# Minibinder variants against a DUF507 domain-containing protein

The target is a DUF507 domain-containing protein from Bacteria candidate phyla.

Target sequence: MRLSRERIFYLADRIVAELQATEGVVVKNGDEEARKDVRSEVVRTLTDEAKLEETIDQEVRRTLSSYSRPAPEGSREWEVLYNKTRDEVFRKRFRL

Starting binder sequence: SRVPNPEARRVARAIDESLARLARGTGTPSEARFLFPDGPAGFLGYIIFYAVVAAFNLVARRQGPEVARRLIEANHRRLGRALAEIVEDEIAQ

Predicted starting complex, target first:
Amino acid sequence: MRLSRERIFYLADRIVAELQATEGVVVKNGDEEARKDVRSEVVRTLTDEAKLEETIDQEVRRTLSSYSRPAPEGSREWEVLYNKTRDEVFRKRFRL
Amino acid sequence: SRVPNPEARRVARAIDESLARLARGTGTPSEARFLFPDGPAGFLGYIIFYAVVAAFNLVARRQGPEVARRLIEANHRRLGRALAEIVEDEIAQ
Repeated sequence: MRLSRERIFYLADRIVAELQATEGVVVKNGDEEARKDVRSEVVRTLTDEAKLEETIDQEVRRTLSSYSRPAPEGSREWEVLYNKTRDEVFRKRFRL
Repeated sequence: SRVPNPEARRVARAIDESLARLARGTGTPSEARFLFPDGPAGFLGYIIFYAVVAAFNLVARRQGPEVARRLIEANHRRLGRALAEIVEDEIAQ
């Protein structure tokens, strides 16, 4: 999945609103400095993790397209192979 | 907000359980990946979870790790449901 910068900002604002909501407030109403810092951390993390997903997606797609008889993208077989290969690539990159 | 679909419920449970494990000290954010379903909704849920962890790490640095833990304990079920709704809305775009 690809996330534009504008979607990341929108998601960050939605997430910060949930962190401000109700009892056990993570970001207190009126504490603008805390809100800005939390929002910045959320934006940075969403950006970094979305870019990592793009990198993993590209590696998986290269792998699947390299087979002598590639499954058609969108087929059931392709989806099964994509998810299996993605898990393998993820584990190799993050030593899980 | 609507009749929850099964995928949204799985994402909600994954976020809920992942946060609960962090509060208990029995998991890492990276290890939580395996609680999330495959596909776009699971991935988006996971990166949103990871971003929420970053927010709680900031709370831990500013107010202490016990405060952050108590806030996670108070909110992990609600956050699971609310953040899964955000995922569902974004996937529907």

All structures and effects on binding here are computed rather than measured, and reflect how a structure prediction model judges the interface.

## How does the binder fare with leucine in place of Ala51 and isoleucine in place of Gln93?

It is predicted to bind far more weakly, so the starting design remains the running best. Binder Ala51, in helix 3, sits against target Val42, Thr45 and Leu46, while the binder's terminal Gln93 only grazes target Arg7. The variant cannot be placed reliably. Crowding by leucine is a plausible cause, though the trial does not separate the mutations.

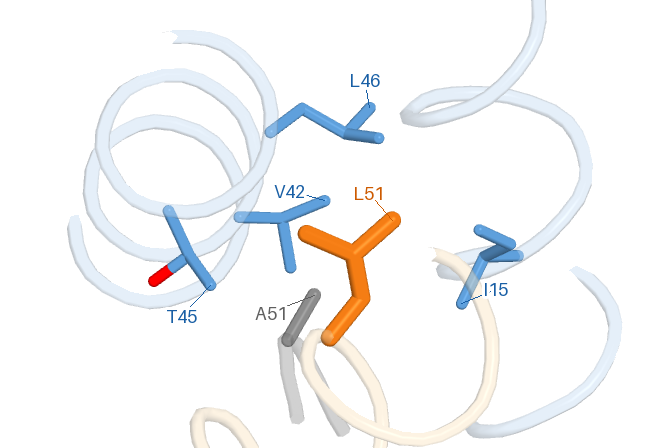
Leucine (orange) in place of binder Ala51 (gray), with target Ile15, Val42, Thr45 and Leu46 in blue. In every panel, a dashed line is a polar contact in that particular model; the text follows the consensus of the predictions, so the two can differ.

## What comes of phenylalanine in place of Leu83 and alanine in place of Glu90?

Predicted affinity hardly moves, and neither mutation is kept. In binder helix 4, Phe83 reaches target Ile15 and Leu19 as well as Glu18. Ala90 gives up the salt bridge to target Arg7 and packing against Leu11, holding Arg7 through a backbone hydrogen bond instead. Gains and losses may cancel.

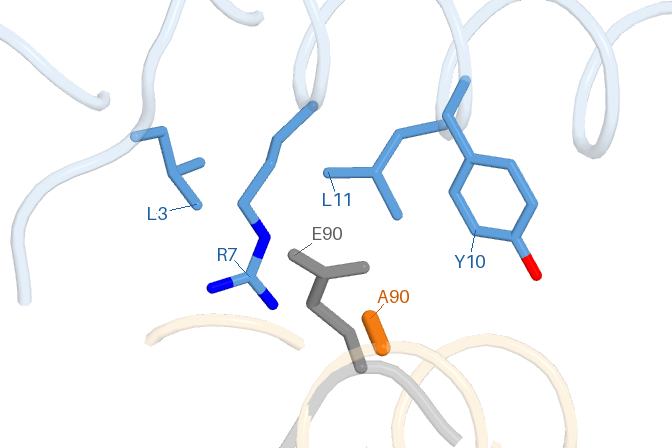
Alanine in place of Glu90, near target Arg7, Tyr10 and Leu11.

## What happens with phenylalanine in place of Val52 and asparagine in place of Val59?

This variant is predicted to bind more tightly and becomes the running best. Both valines, in binder helix 3, scarcely reach the target. The larger Phe52 rests against hydrophobic target Ile15 and Leu19, while the amide of binder Asn59 hydrogen-bonds to the target's loop backbone at Val26 and Val27. Either mutation could supply the gain.

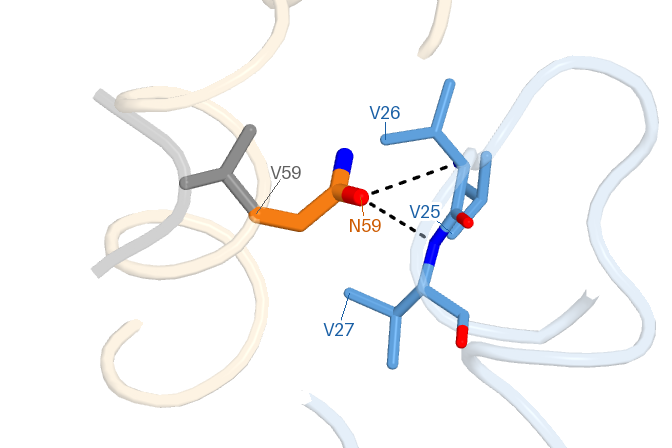
Asparagine in place of Val59, beside target Val25, Val26 and Val27.

## What about methionine in place of Phe34 and isoleucine in place of Asn59?

The pair is expected to reduce affinity sharply and is dropped. Phe34, in binder helix 2, lies among target Asp87, Phe90, Arg91 and Leu96, whereas flexible methionine finds no lasting contact. Binder Ile59 trades hydrogen bonds for packing with target Leu19, Val25 and Val27. Losing the aromatic ring may be the larger cost.

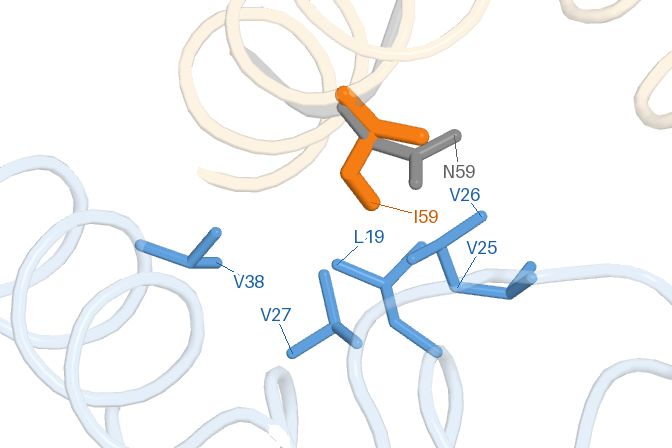
Isoleucine in place of Asn59, with target Leu19, Val25, Val26 and Val27.

## What follows from leucine in place of Arg33 and isoleucine in place of Asn75?

By the model, binding becomes far less likely, and the running best stands. Arg33, in binder helix 2, pairs with target Glu53 and touches Phe90, while Asn75 in helix 4 meets target Thr22. Both mutations remove polar groups, but with no dependable bound structure, the contacts cannot show which matters.

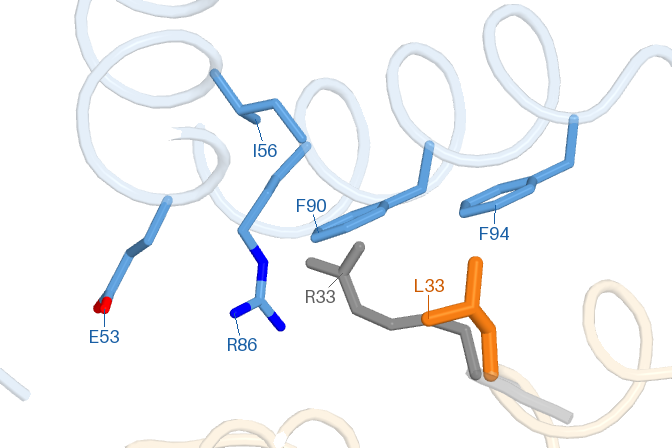
Leucine in place of Arg33, with target Glu53, Arg86 and Phe90.

## How do tyrosine in place of Arg33, phenylalanine in place of Glu85 and tyrosine in place of Asp89 compare?

They leave expected affinity much as it was and are not kept. Binder Tyr33 loses the salt bridge to target Glu53 but replaces a like-charge encounter with target Arg86 by a hydrogen bond. In binder helix 4, Tyr89 exchanges a salt bridge to target Arg14 for packing against Tyr10, and position 85 stays out of steady contact.

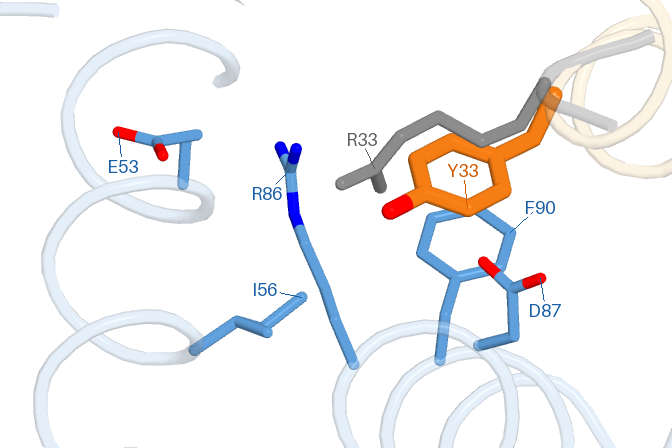
Tyrosine in place of Arg33, near target Glu53, Arg86 and Phe90.

## What do tyrosine in place of Phe34, leucine in place of Phe56 and glutamate in place of Arg62 do?

The design is predicted to bind more weakly and is set aside. Binder Tyr34 and Leu56 keep their predecessors' neighbours. Arg62, in binder helix 3, pairs with target Asp31 and touches Val26 and Ala34, all of which glutamate loses. Repulsion from target Asp31 is a reasonable explanation, though the charge reversal is not tested alone.

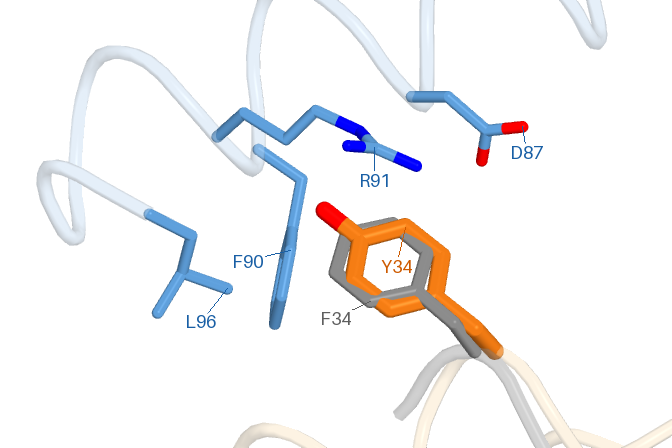
Tyrosine in place of Phe34, among target Asp87, Phe90, Arg91 and Leu96.

## What changes with methionine in place of Ser30 and leucine in place of Ala55?

The model finds this variant much less likely to bind, so neither mutation stays. Binder Ser30, in helix 2, touches target Phe94, and Ala55, in helix 3, brushes target Leu19, Val38 and Val42. Hydrophobic replacements might seem to suit these neighbours, yet no reliable complex emerges. The contacts do not explain why.

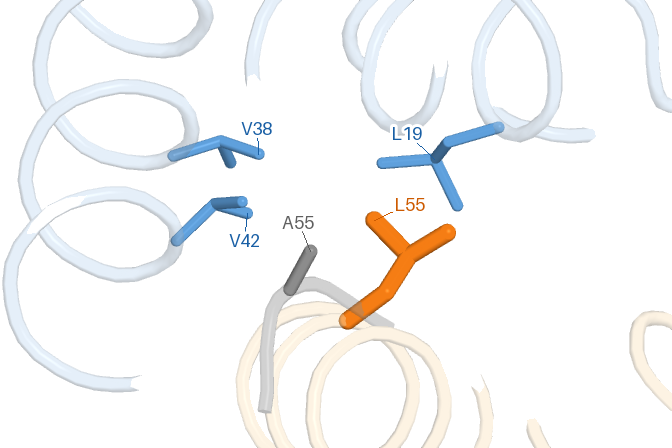
Leucine in place of Ala55, with the variant laid onto the earlier design's pose beside target Leu19, Val38 and Val42.

## What is the effect of valine in place of Phe56 and glutamate in place of Asp89?

Modelled binding is about level, leaving the running best in place. Binder Glu89 preserves the negative charge and the salt bridge to target Arg14. The smaller Val56, in binder helix 3, nearly loses touch with target Leu19, suggesting that the ring contributes little here.

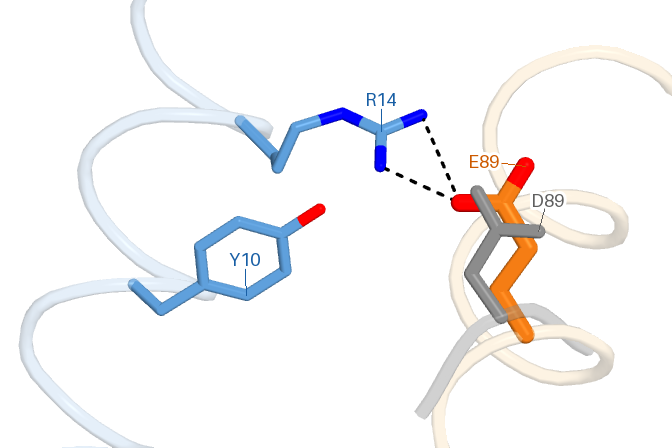
Glutamate in place of Asp89, beside target Tyr10 and Arg14.

## How does the design respond to arginine in place of Ser30 and methionine in place of Tyr50?

Together they are expected to enhance affinity, and both enter the running best. Binder Arg30 still touches target Phe94, and its long, positive side chain adds packing against Phe90 and a salt bridge to Glu49. Met50, in binder helix 3, stays against target Glu49 but leaves Thr45. The new charge pair may help, though methionine's share is unknown.

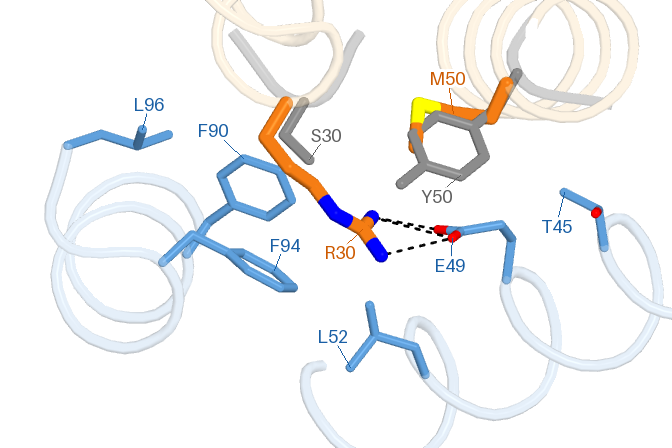
Arginine in place of Ser30 and methionine in place of Tyr50, with target Thr45, Glu49, Phe90 and Phe94.

## What about isoleucine in place of Thr28, tryptophan in place of Phe52 and alanine in place of Asp89?

No clear change in affinity is predicted, and none is carried forward. Binder loop position 28 skims target Leu96 either way. Binder Trp52 touches target Ile15 and Leu19, where phenylalanine currently meets only Leu19, while Ala89 forfeits the salt bridge to target Arg14. Extra packing may offset the lost charge pair.

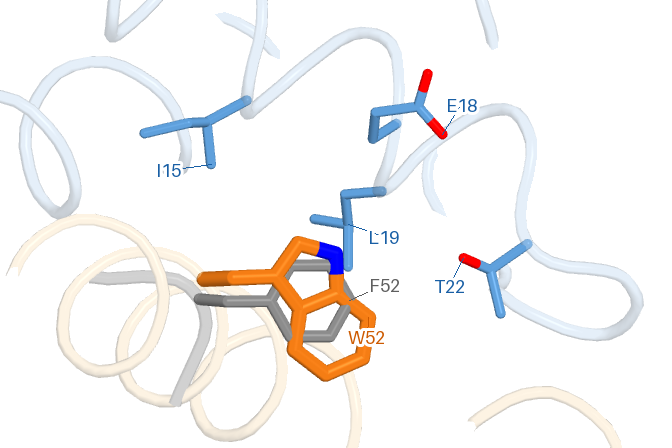
Tryptophan in place of Phe52, near target Ile15, Glu18, Leu19 and Thr22.

## What comes of tryptophan in place of Arg30 and valine in place of Leu44?

Much weaker binding is predicted, so the running best holds. Binder Trp30 keeps target Phe94 but loses Phe90 and cannot form the salt bridge to Glu49. In binder helix 3, Val44 still meets target Met1, while Ala51 loses target Val42 and Thr45. The pair may disturb how this helix sits, beyond removing a charge.

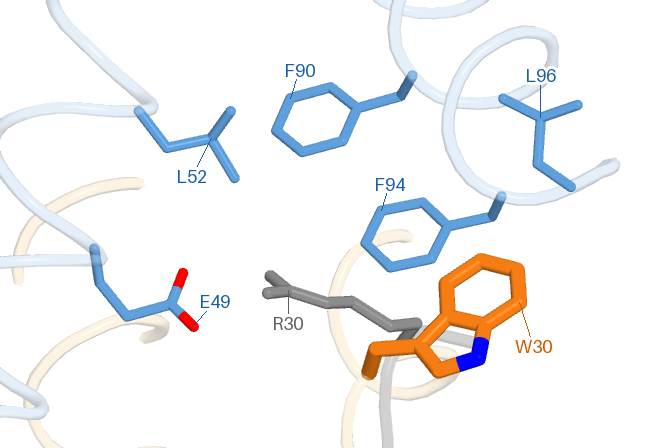
Tryptophan in place of Arg30, with target Glu49, Phe90 and Phe94.

## What happens with isoleucine in place of Gln63 and asparagine in place of Leu71?

By the model, the variant is about as likely to bind, and it is not adopted. Ile63, in binder helix 3, cannot make glutamine's hydrogen bond to the backbone of target Gly24. Asn71, in binder helix 4, supplies one to that same residue, so one amide may stand in for the other.

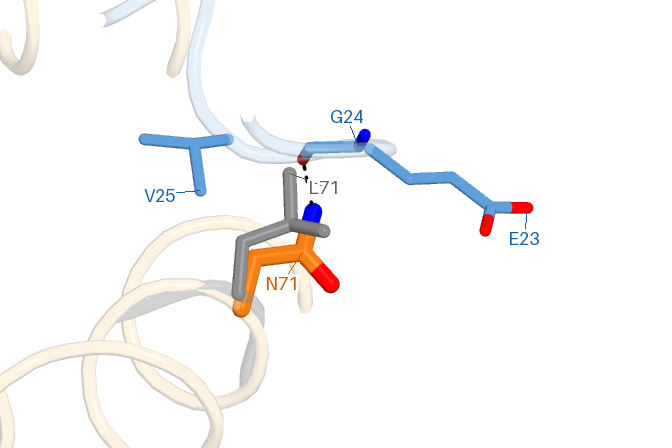
Asparagine in place of Leu71, beside target Glu23, Gly24 and Val25.

## How do tryptophan in place of Ala55 and glutamine in place of Glu90 fare?

Expected affinity stays similar, and the running best is unchanged. Binder Trp55 settles against target Leu19 and Val38, so bulk alone is unlikely to explain the earlier trial with leucine here. Binder Gln90 holds target Arg7 by hydrogen bonding instead of a salt bridge, and binder Asp89 loses its pairing with target Arg14.

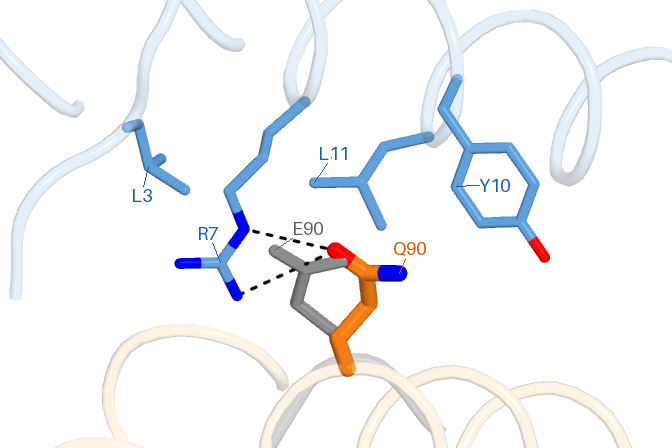
Glutamine in place of Glu90, near target Arg7, Tyr10 and Leu11.

## What follows from proline in place of Arg33, threonine in place of Phe43 and valine in place of Asn59?

Tighter binding is predicted, and all three mutations join the running best. Binder Pro33 stays against target Phe90 while removing a positive charge near target Arg86. In binder helix 3, Thr43 touches target Met1 as well as Glu53, and Val59 meets target Leu19, whereas Asn59 had come to only graze the target loop.

Nearby, binder Tyr46 gains target Phe90, and binder Ile47 gains target Met1 and Ala50. Less repulsion and a closer fit may both contribute, but no single mutation can take the credit.

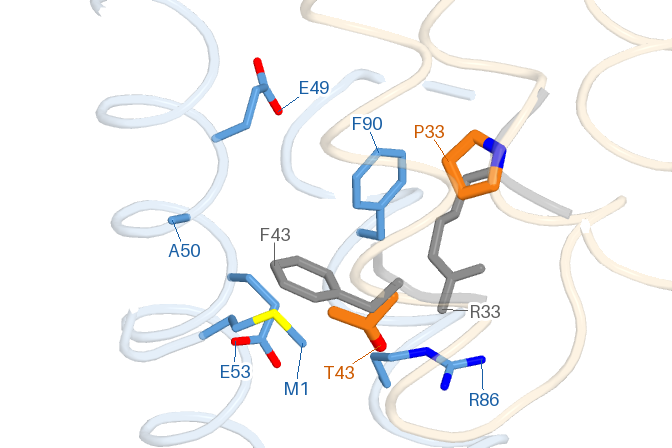
Threonine in place of Phe43 and proline in place of Arg33, with target Met1, Glu53, Arg86 and Phe90.

## What do valine in place of Phe52, arginine in place of Gln63 and glutamate in place of Pro65 do?

They make little difference to predicted affinity and are left behind. Binder Val52 hardly reaches target Ile15 and Leu19. Binder Arg63 hydrogen-bonds to the target backbone at Val25 instead of Gly24 and Val26, and position 65, in binder helix 4, makes no lasting contact. Packing elsewhere, including binder Ala51 against target Val42, may compensate for the missing ring.

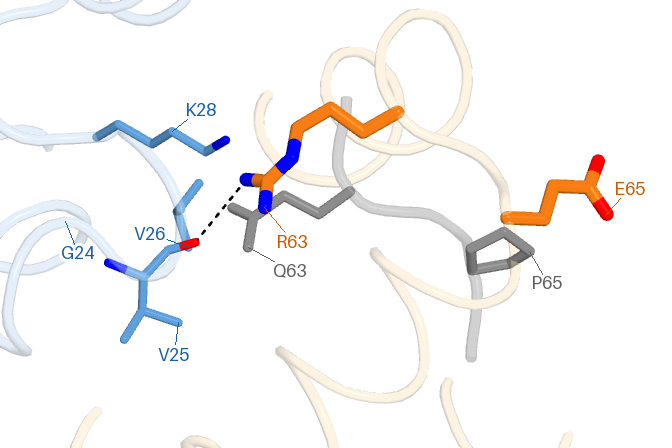
Arginine in place of Gln63 and glutamate in place of Pro65, with target Gly24, Val25, Val26 and Lys28.

## What changes with leucine in place of Pro4, lysine in place of Asp38 and valine in place of Phe52?

This variant is predicted to bind about as tightly, and the running best stays. Binder loop position 4 has no steady contact either way. In another binder loop, Asp38 pairs with target Arg86, while lysine pairs with neighbouring Asp87 but lies near the positive Arg86. Having both charges within reach may make the reversal tolerable. Binder Val52 again only skims target Ile15 and Leu19.

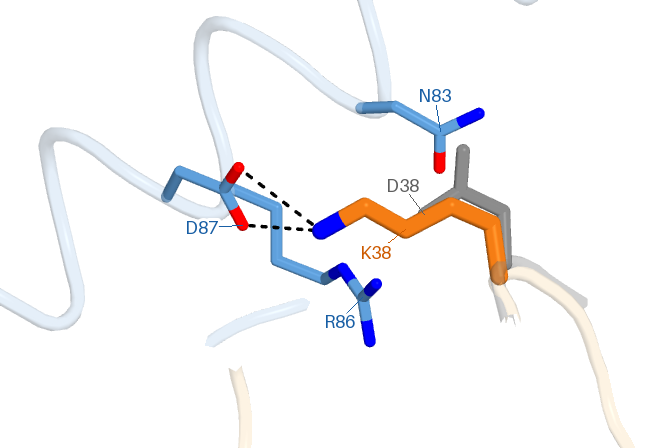
Lysine in place of Asp38, beside target Asn83, Arg86 and Asp87.

## The overall best design

The best design has arginine in place of Ser30, proline in place of Arg33, threonine in place of Phe43, methionine in place of Tyr50 and phenylalanine in place of Val52, with position 59 back at valine. It is predicted to bind far more tightly than the start, with a confidently modelled interface.

Final binder sequence: SRVPNPEARRVARAIDESLARLARGTGTPREAPFLFPDGPAGTLGYIIFMAFVAAFNLVARRQGPEVARRLIEANHRRLGRALAEIVEDEIAQ

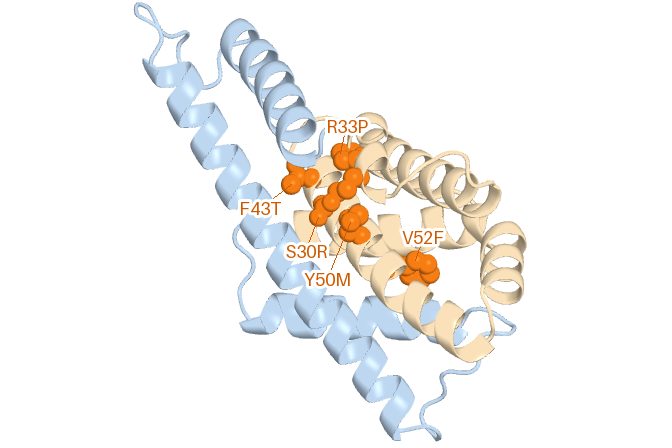
The whole final complex, with the target pale blue, the binder pale orange and side chains that differ from the start as orange spheres.

## What this target wants from a binder

The predictions favor a largely hydrophobic binder helix 3, with Ile47, Ile48, a small Ala51 and Phe52 facing the target surface around Ile15, Leu19, Thr45 and Leu46. Valine can also serve at position 52 alongside other mutations. In binder helix 2, they favor an aromatic Phe34 against target Phe90 and Leu96, a positive Arg30 near target Glu49, and possibly an uncharged residue at position 33, near target Arg86.

The polar edges appear more forgiving. The binder's Gln63 bonds to the target's loop backbone, and its Asp38, Asp89 and Glu90 pair with target arginines, but each is replaced in some variant at little predicted cost.

The predictions argue against the combinations containing leucine at binder position 51 or 55, methionine at 34, tryptophan at 30, glutamate at 62 or isoleucine at 75. Each comes with other mutations, so its individual role remains an inference.